The target was a DUF7574 domain-containing protein from an unclassified Microbacterium, or possibly one domain of it. Its binding site centred on a strand of small residues, bordered by acidic side chains and by a helix bearing arginine and tyrosine. The binder was a nanobody of 113 residues.

Target sequence: MSTLDDHYIQFEGSDDLDFVPVVDVDLGESYEWDEFHAWYSPSRRAYFWASGAGCSCNSFADDLRSLDDFENGRARADVMAALNRYFDGQYYDRSQQRADALYTVNAFRPTEATR

Starting nanobody sequence: EVQLVESGGGVVQPGGSLRLSCVASRIDSGLYRMAWYRQTPGNQRDWLATINRNGRTNYADSVKGRFTVSRDNAKNTVYLQMNSLRPEDTALYYCRDFYYYYWGQGTLVTVSS

Predicted complex (target, then binder):
């Protein structure tokens, strides 16, 4: 079951992905966007994430046209590290958004019983 | 550790061209999604262009048709070819990676009549 549609992400084969949302971060201000999103795939036993930036002239989905456009890792710790790197690279203070995102990833349960 | 180093900035006349380079050191897995930004004094950094791992690109409307981003994965380098330069293109230009989220130190472009 995939929720890529919630971000308007559509490409060949994307409807077959069983991505479960893990965390959504939107740090956009004014006319620009800067986003980080992560999912878990139970069938692949892996986390997938992507980030991007742009302006009102394009969107996050415009940069995602195949599975190769995502980063991936097997452990929750891989997503946590990616999130910390993402926030470390922000030059405005985003401490609350970082804390909320890390809490959300820590609370995520990759459960096999619901498949 | 990963470092991004921009170069190629300078002084150029309106209508001129420059090519900026962004070299990423110590990336063993190849370049990730990369972007170019620019910043004028007192303002936020403005997104200009993104290039994905497979070479697919997107551009801000203000530079589309004039600027071209490209990559050379063998050299871990991303380029910004800037044509038809205007005085309003005067800025400090930065590259940014979308895996480590480092920024370069910037390279200054001055377009002066």
């Amino acid at each position: 079951m995939s929720t890529l549609d919630d971000h308007y992400i559509q490409f060949e084969g994307s409807d077959d992905l069983d991505f479960v949302p893990v965390v959504d971060v939107d740090l956009g201000e004014s006319y620009e966007w800067d986003e980080f999103h992560a999912w878990y795939s139970p069938s692949r036993r892996a986390y997938f994430w992507a980030s991007g930036a742009g302006c009102s002239c394009n969107s996050f989905a415009d940069d995602l046209r195949s599975l190769d456009d995502f980063e991936n890792g097997r452990a929750r710790a891989d997503v946590m590290a990616a999130l910390n790197r993402y926030f470390d690279g922000q030059y405005y203070d985003r401490s609350q958004q970082r804390a909320d995102a890390l809490y959300t990833v820590n609370a995520f349960r990759p459960t096999e019983a619901t498949r | 550790e990963v470092q991004l180093v921009e170069s190629g900035g300078g002084v150029v006349q309106p209508g001129g061209s420059l090519r900026l380079s962004c070299v990423a050191s110590r990336i063993d897995s190849g370049l990730y999604r990369m972007a170019w930004y620019r910043q004028t004094p007192g303002n936020q950094r403005d997104w200009l262009a993104t290039i994905n791992r497979n070479g697919r690109t997107n551009y801000a409307d203000s530079v589309k048709g004039r600027f071209t981003v490209s990559r050379d994965n063998a050299k871990n380098t991303v380029y910004l070819q800037m044509n038809s330069l205007r005085p309003e293109d005067t800025a400090l230009y930065y590259c940014r990676d979308f895996y480590y989220y480092y920024w370069g130190q910037g390279t200054l472009v001055t377009v002066s009549s």

Residues are numbered sequentially along each chain, not by an antibody scheme. Nothing was measured experimentally; all structures and binding effects were computational predictions.

In the starting model, binder F98 in CDR3 lay across the target strand S51, G52 and A53. Binder Y99 and Y101 reached the target helix at R85, and binder R96 paired with target D34. Binder R33 in CDR1, with R53 and R56 in CDR2, faced the acidic stretch containing target D63, D69 and E71. From the binder's framework, W47 covered target A53, G54, C55 and N58. Each mutant was made from the best design so far, initially this one, and compared with it.

For R53→K/R56→M/Y100→F, the model expected binding to fall sharply. Binder R53 and R56 had formed salt bridges with target E71 and D69 respectively, while Y100 had only grazed target R85. The mutant could not be placed reliably on the target. Weaker charge pairing was a plausible cause, but the three edits could not be separated, and none was kept.

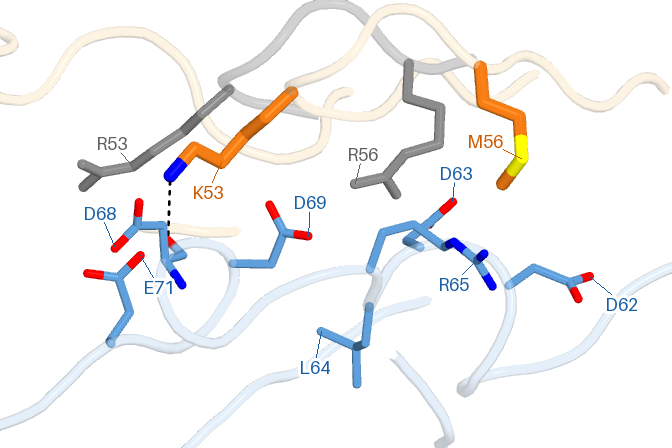
Binder R56→M and R53→K near target D63, R65, D69 and E71, with old side chains in gray, new ones in orange and target residues in blue. Only one of the repeated predictions is pictured each time, with dashes for its possible hydrogen bonds; the text goes by what most predictions agree on, which may be fewer bonds.

N54→R/R96→Q/Y101→W was predicted to make a much looser binder. Glutamine removed the charge that binder R96 had offered target D34, and tryptophan enlarged a ring that had fitted against target S51, R85 and Y86. Binder N54 had scarcely reached target D69. With no dependable complex to inspect, lost charge and crowding both remained possible explanations.

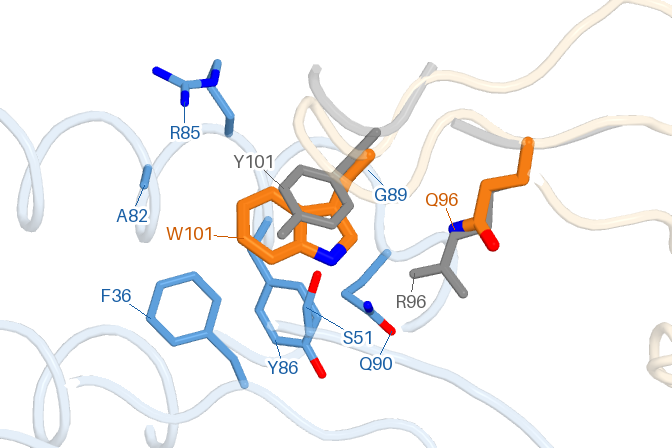
Binder Y101→W and R96→Q, laid onto the earlier design's pose, near target F36, S51, R85 and Y86.

The predicted change in binding for N58→E was a decrease. Binder N58 had hydrogen-bonded to target D63, whereas glutamate put a negative charge beside both D62 and D63. Repulsion probably outweighed a new hydrogen bond from binder R53 to the backbone of target D68, and the edit was dropped.

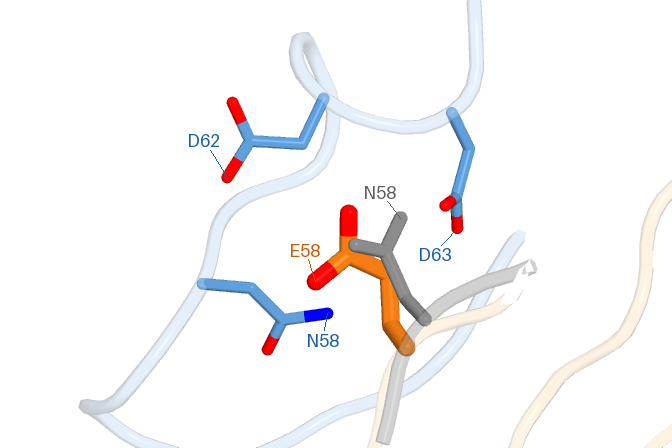
Binder N58→E beside target N58, D62 and D63.

On this target, F98→N/Y99→H/Y101→F was computed to be a severe impairment. The original binder rings had together spanned the target's central strand, E71, R85 and Y86. The mutant had no well-defined binding position, so the loss could not be traced to any one ring.

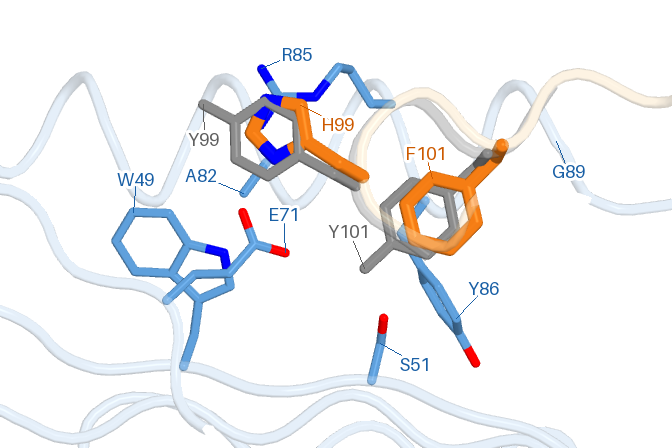
Binder Y101→F and Y99→H near target S51, E71, R85 and Y86.

For F98→H alone, the model expected binding to fall steeply. Binder F98 had covered target S51, G52 and A53, whose small size leaves backbone accessible to a flat, nonpolar ring. The smaller, more polar histidine presumably suited that surface less well, although no trustworthy arrangement emerged to confirm this.

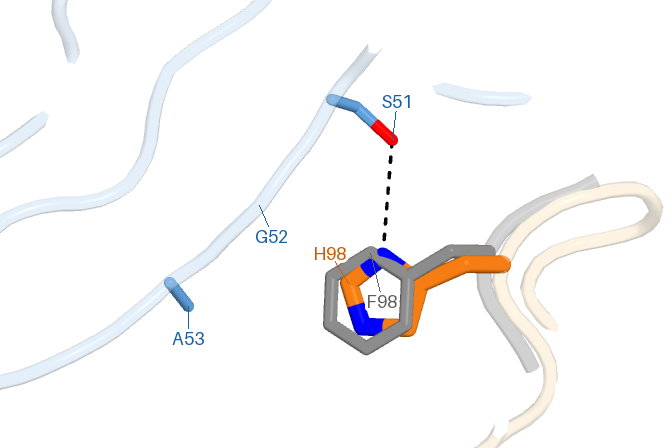
Binder F98→H beside target S51, G52 and A53.

T50→K likely made a looser binder, according to the model. Binder T50 had only brushed target A53 and D63, and lysine gained a salt bridge to D63. However, binder N58 lost its hydrogen bond to that aspartate, and binder R56 lost its salt bridge to target D69. Contact with target N58 also passed from binder W47 to binder N58. The new pair seemed to disturb more than it supplied, so the starting design remained in place.

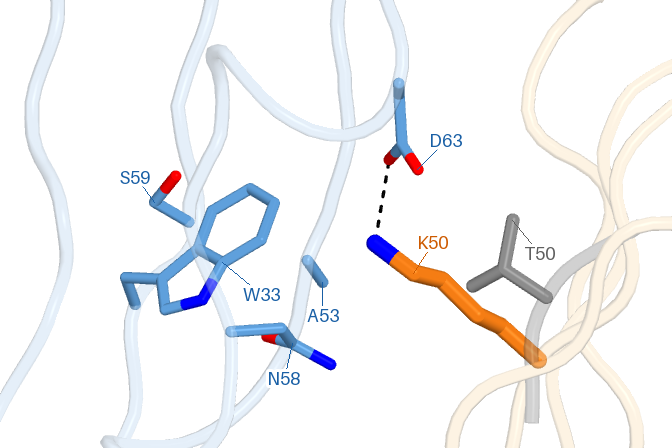
Binder T50→K near target A53, N58 and D63.

The predicted change in binding for R56→W was an increase. Binder R56 had paired with target D69 and hydrogen-bonded to the backbone of D63, but it had also lain against the positively charged target R65. Tryptophan gave up those polar bonds and spread over target D62, D63, R65 and D69. A broad, neutral ring was probably a better neighbour for R65 than another arginine. This mutant became the best design so far.

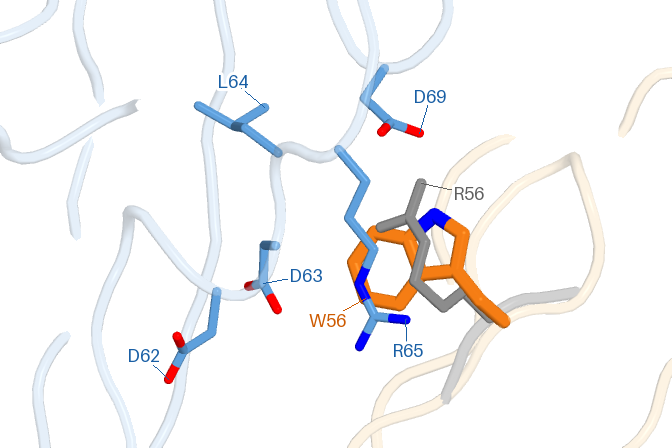
Binder R56→W beside target D62, D63, R65 and D69.

W56→Y/Y99→R/Y101→R was modelled as a major impairment. It shrank the new ring at binder position 56 and replaced two tyrosines that had rested against target R85 with positive side chains. Repulsion from R85 was a reasonable suspicion, but the model found no convincing complex, and the edits were discarded together.

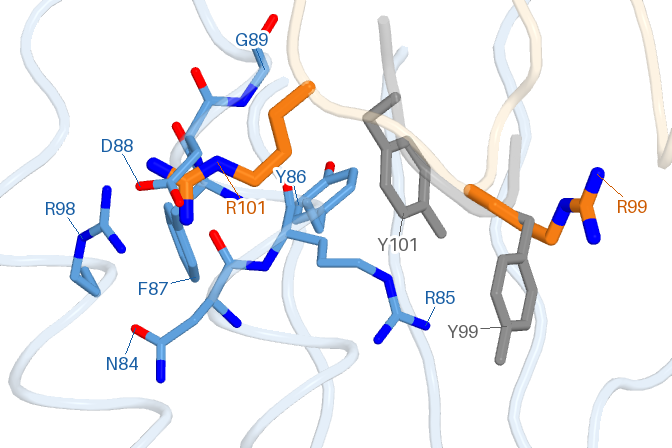
Binder Y101→R and Y99→R, laid onto the earlier design's pose, near target R85, Y86 and D88.

For R33→E/Y100→D/Y101→R, the model expected a large fall in binding. Binder R33 had donated hydrogen bonds to the backbone of target S51 and D63, which glutamate could not do. Aspartate altered the marginal binder position 100, and arginine again removed the ring beside target R85 and Y86. The mutant's placement was too uncertain to show which change mattered most.

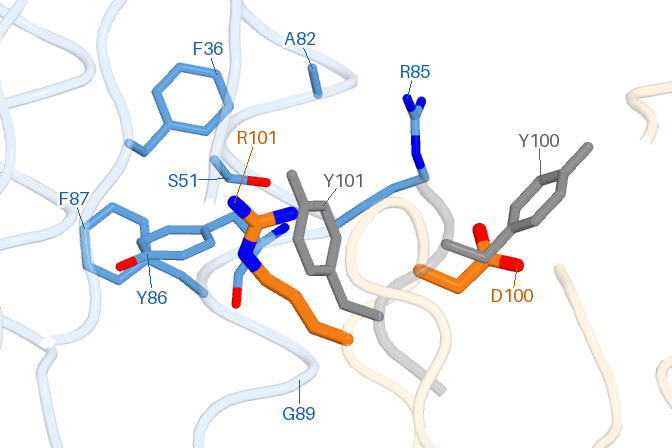
Binder Y101→R and Y100→D, laid onto the earlier design's pose, near target S51, R85 and Y86.

R33→Y/F98→R/Y101→L was predicted to give a far looser binder. It removed the positive charge near target D63, the ring over the central strand and the ring against the helix. No reliable binding mode remained, perhaps because several neighbouring supports had changed at once. R56→W was still the only edit carried forward.

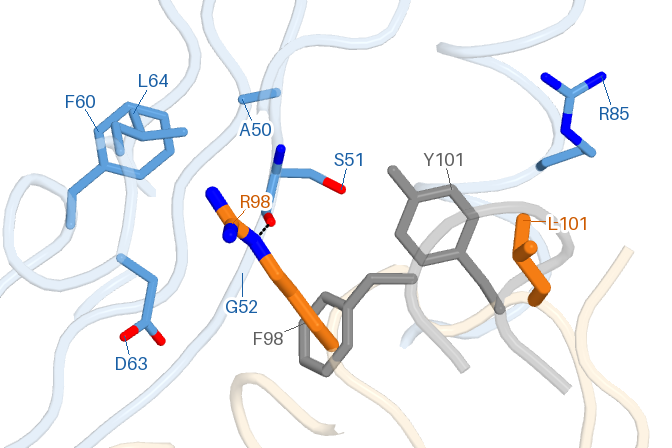
Binder F98→R and Y101→L near target S51, G52, D63 and R85.

The computed change in binding for Y59→F was essentially none. With or without its hydroxyl, the binder's ring made only glancing contact with target C57. The hydroxyl therefore appeared to contribute little at this edge of the interface, and the edit was not adopted.

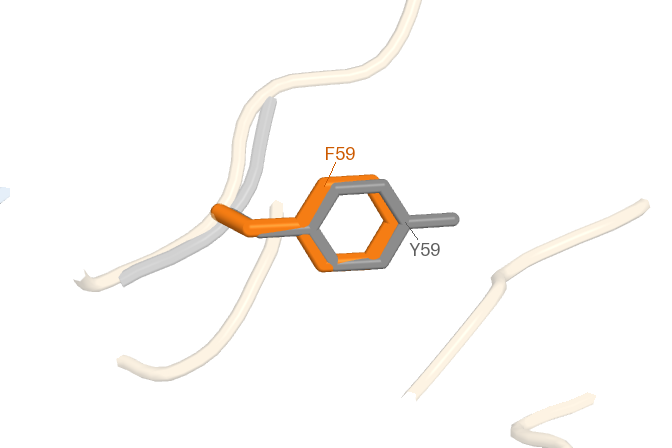
Binder Y59→F, with no target residue close enough to be drawn.

Y99→H emerged from the model as a probable improvement. Binder Y99 had leaned against target E71 and R85. Histidine kept the contact with E71 and the hydrogen bond from its own backbone to R85, and it added a hydrogen bond to E71. That bond plausibly outweighed reduced packing against R85 and between binder W56 and target D63. The edit was kept, although it had earlier belonged to an unsuccessful triple mutant: a group's result need not apply to each member.

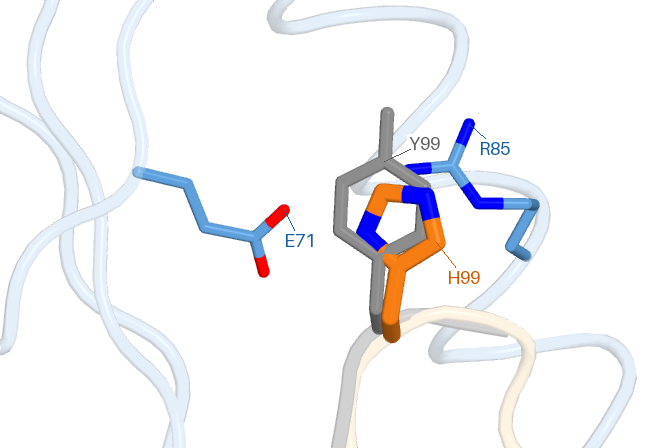
Binder Y99→H beside target E71 and R85.

For S29→D/R33→K/N54→M, the model expected binding to rise. Binder K33 retained the hydrogen bond to the backbone of target S51 and formed a salt bridge with D63, where arginine had bonded to the backbone. Binder position 29 had no lasting target contact before or after, and M54 only skimmed target D69. The contacts pointed towards lysine, but this mutant alone could not assign the credit. All three edits entered the best design so far.

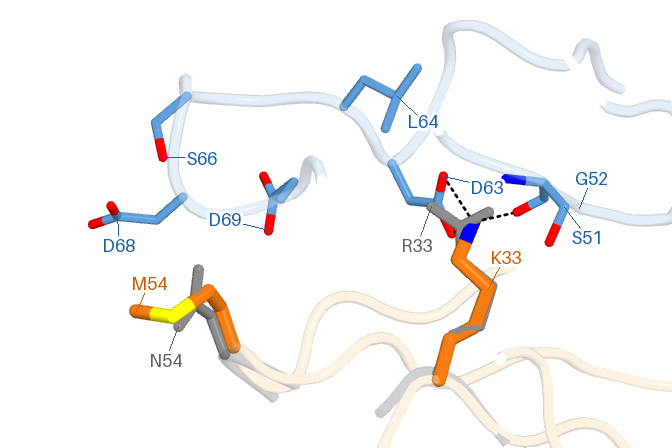
Binder R33→K and N54→M near target S51, D63, D68 and D69.

Y101→F was predicted to make the binder neither tighter nor looser. Phenylalanine lost the hydrogen bond to target S51 but still nestled against S51, R85 and Y86, while the backbone of binder F98 gained a hydrogen bond to S51. The hydroxyl thus seemed dispensable, or at least replaceable, provided the ring stayed. Tyrosine was retained.

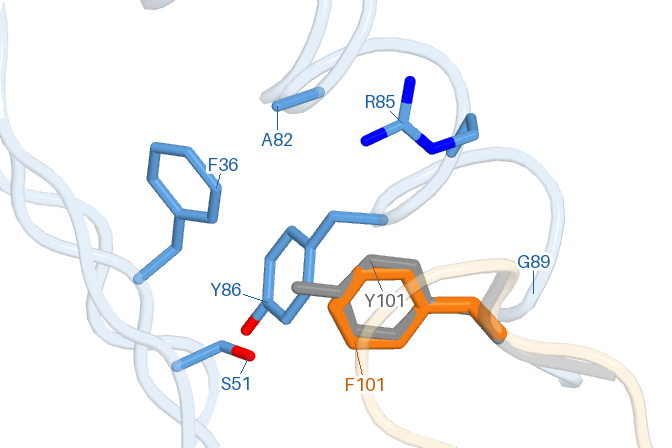
Binder Y101→F beside target S51, R85 and Y86.

The predicted change in binding for the reversion K33→R was a decrease. Arginine returned to bonding with the backbone of target S51 and D63, the salt bridge disappeared, and binder N52 lost its hold on D63. This single edit isolated a benefit of lysine, which stayed. Since both residues are positive, the difference probably lay in how their size and shape positioned the charge.

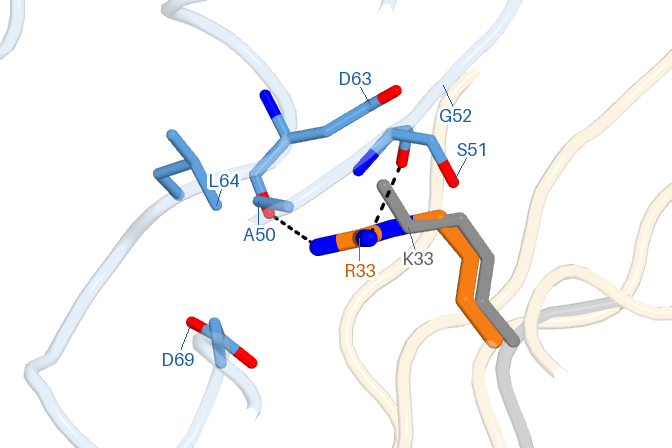
Binder K33→R near target S51, D63 and D69.

F98→H, repeated in the updated design, was a probable impairment in the model. This time the complex could be interpreted: histidine hydrogen-bonded to target S51 but lay against only G52, whereas phenylalanine had covered S51 through A53. A polar bond apparently did not repay the lost coverage, and binder F98 was retained.

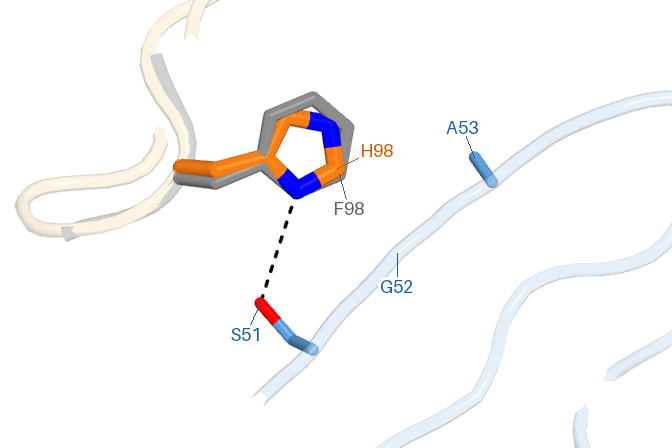
Binder F98→H with target S51, G52 and A53.

For W56→Y/Y59→W/F98→L, the model expected binding to fall. Binder Y56 touched target D62, D63 and R65, where W56 had by now rested on R65 alone, and binder position 59 remained peripheral. Binder L98 made a backbone hydrogen bond to target S51 but lost the close fit along the strand. That loss agreed with the histidine results, although the other edits could have contributed. None was kept.

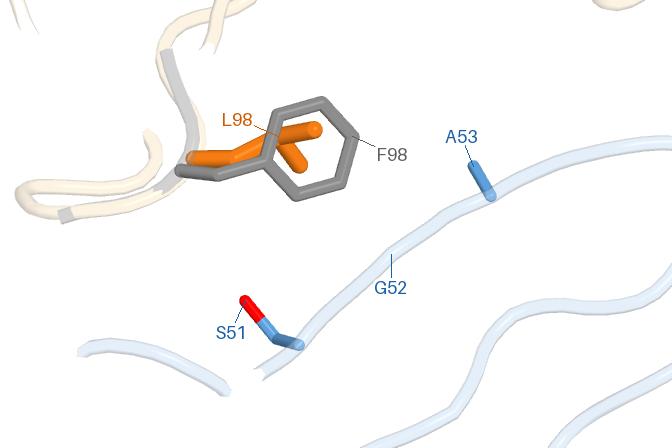
Binder F98→L beside target S51, G52 and A53.

Y100→F left predicted binding neither tighter nor looser. Either ring made only slight contact with target R85, and the loss of a hydrogen bond from binder W47 to the backbone of target A53 carried no evident cost. The edit was not adopted. Its neutrality suggested that the arginine replacements had harmed the first mutant, though the surrounding sequence now differed.

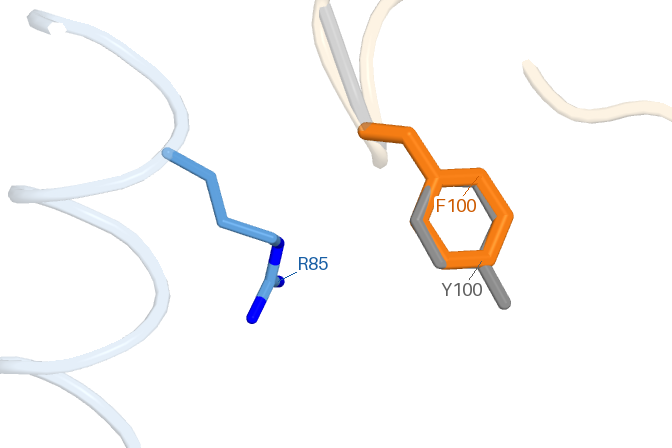
Binder Y100→F near target R85.

The computed change in binding for Y101→D was a large decrease. Aspartate removed the ring that had fitted against target S51, R85 and Y86, and the model could no longer settle on a complex. Because phenylalanine had been tolerated, the likely requirement was aromatic surface, which a short acidic side chain could not supply even beside a target arginine.

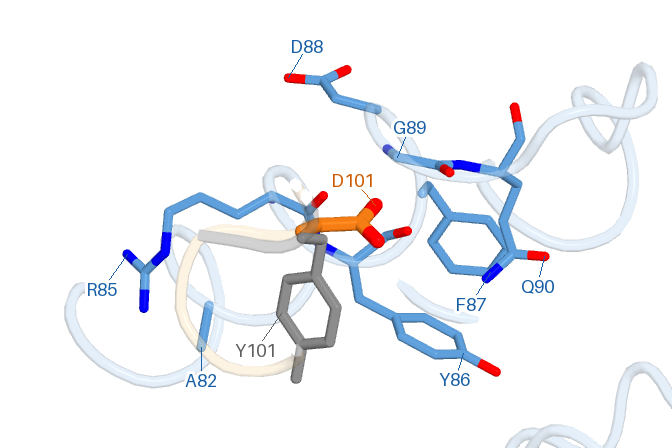
Binder Y101→D, laid onto the earlier design's pose, near target A82, R85, Y86 and G89.

The best design overall carried S29→D/R33→K/N54→M/R56→W/Y99→H. It was predicted to bind far better than the starting nanobody, and its interface was modelled with confidence.

Final nanobody sequence: EVQLVESGGGVVQPGGSLRLSCVASRIDDGLYKMAWYRQTPGNQRDWLATINRMGWTNYADSVKGRFTVSRDNAKNTVYLQMNSLRPEDTALYYCRDFHYYYWGQGTLVTVSS

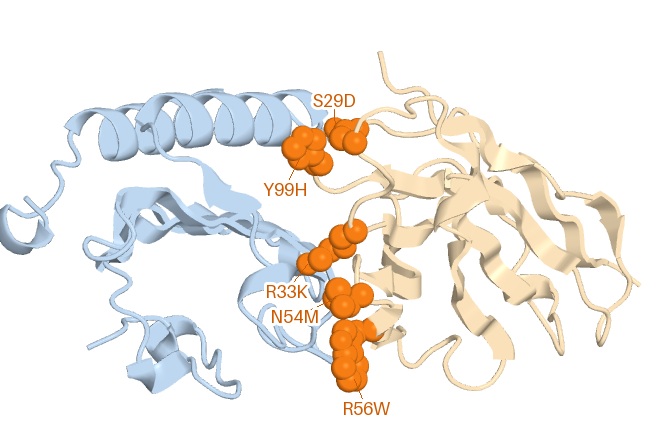
The whole final complex, with the target in pale blue, the binder in pale orange and side chains that differ from the start as orange spheres.

Against this target, the predictions favored an aromatic centre in CDR3: phenylalanine at binder position 98 to cover target S51, G52 and A53, and tyrosine or phenylalanine at 101 to meet target S51, R85 and Y86. Around it they favored lysine at binder position 33 to pair with target D63, histidine at 99 to hydrogen-bond with target E71, and tryptophan at 56 to lie against target R65.

The final model also placed binder W47 on target A53 through C55, binder N52 at target D63 and D69, and binder R96 in a salt bridge with target D34, although none of these was tested alone. Binder positions 59 and 100 tolerated loss of their hydroxyls, and the separate value of binder D29 and M54 remained unknown.

The predictions argued against reducing coverage of the strand at binder position 98, removing the ring at 101, or putting an acid at 58 beside target D62 and D63. They also disfavored lysine at binder position 50, whose salt bridge came at the expense of its neighbours' bonds. New polar bonds were favored where they left the aromatic centre and the surrounding hydrogen bonds largely intact.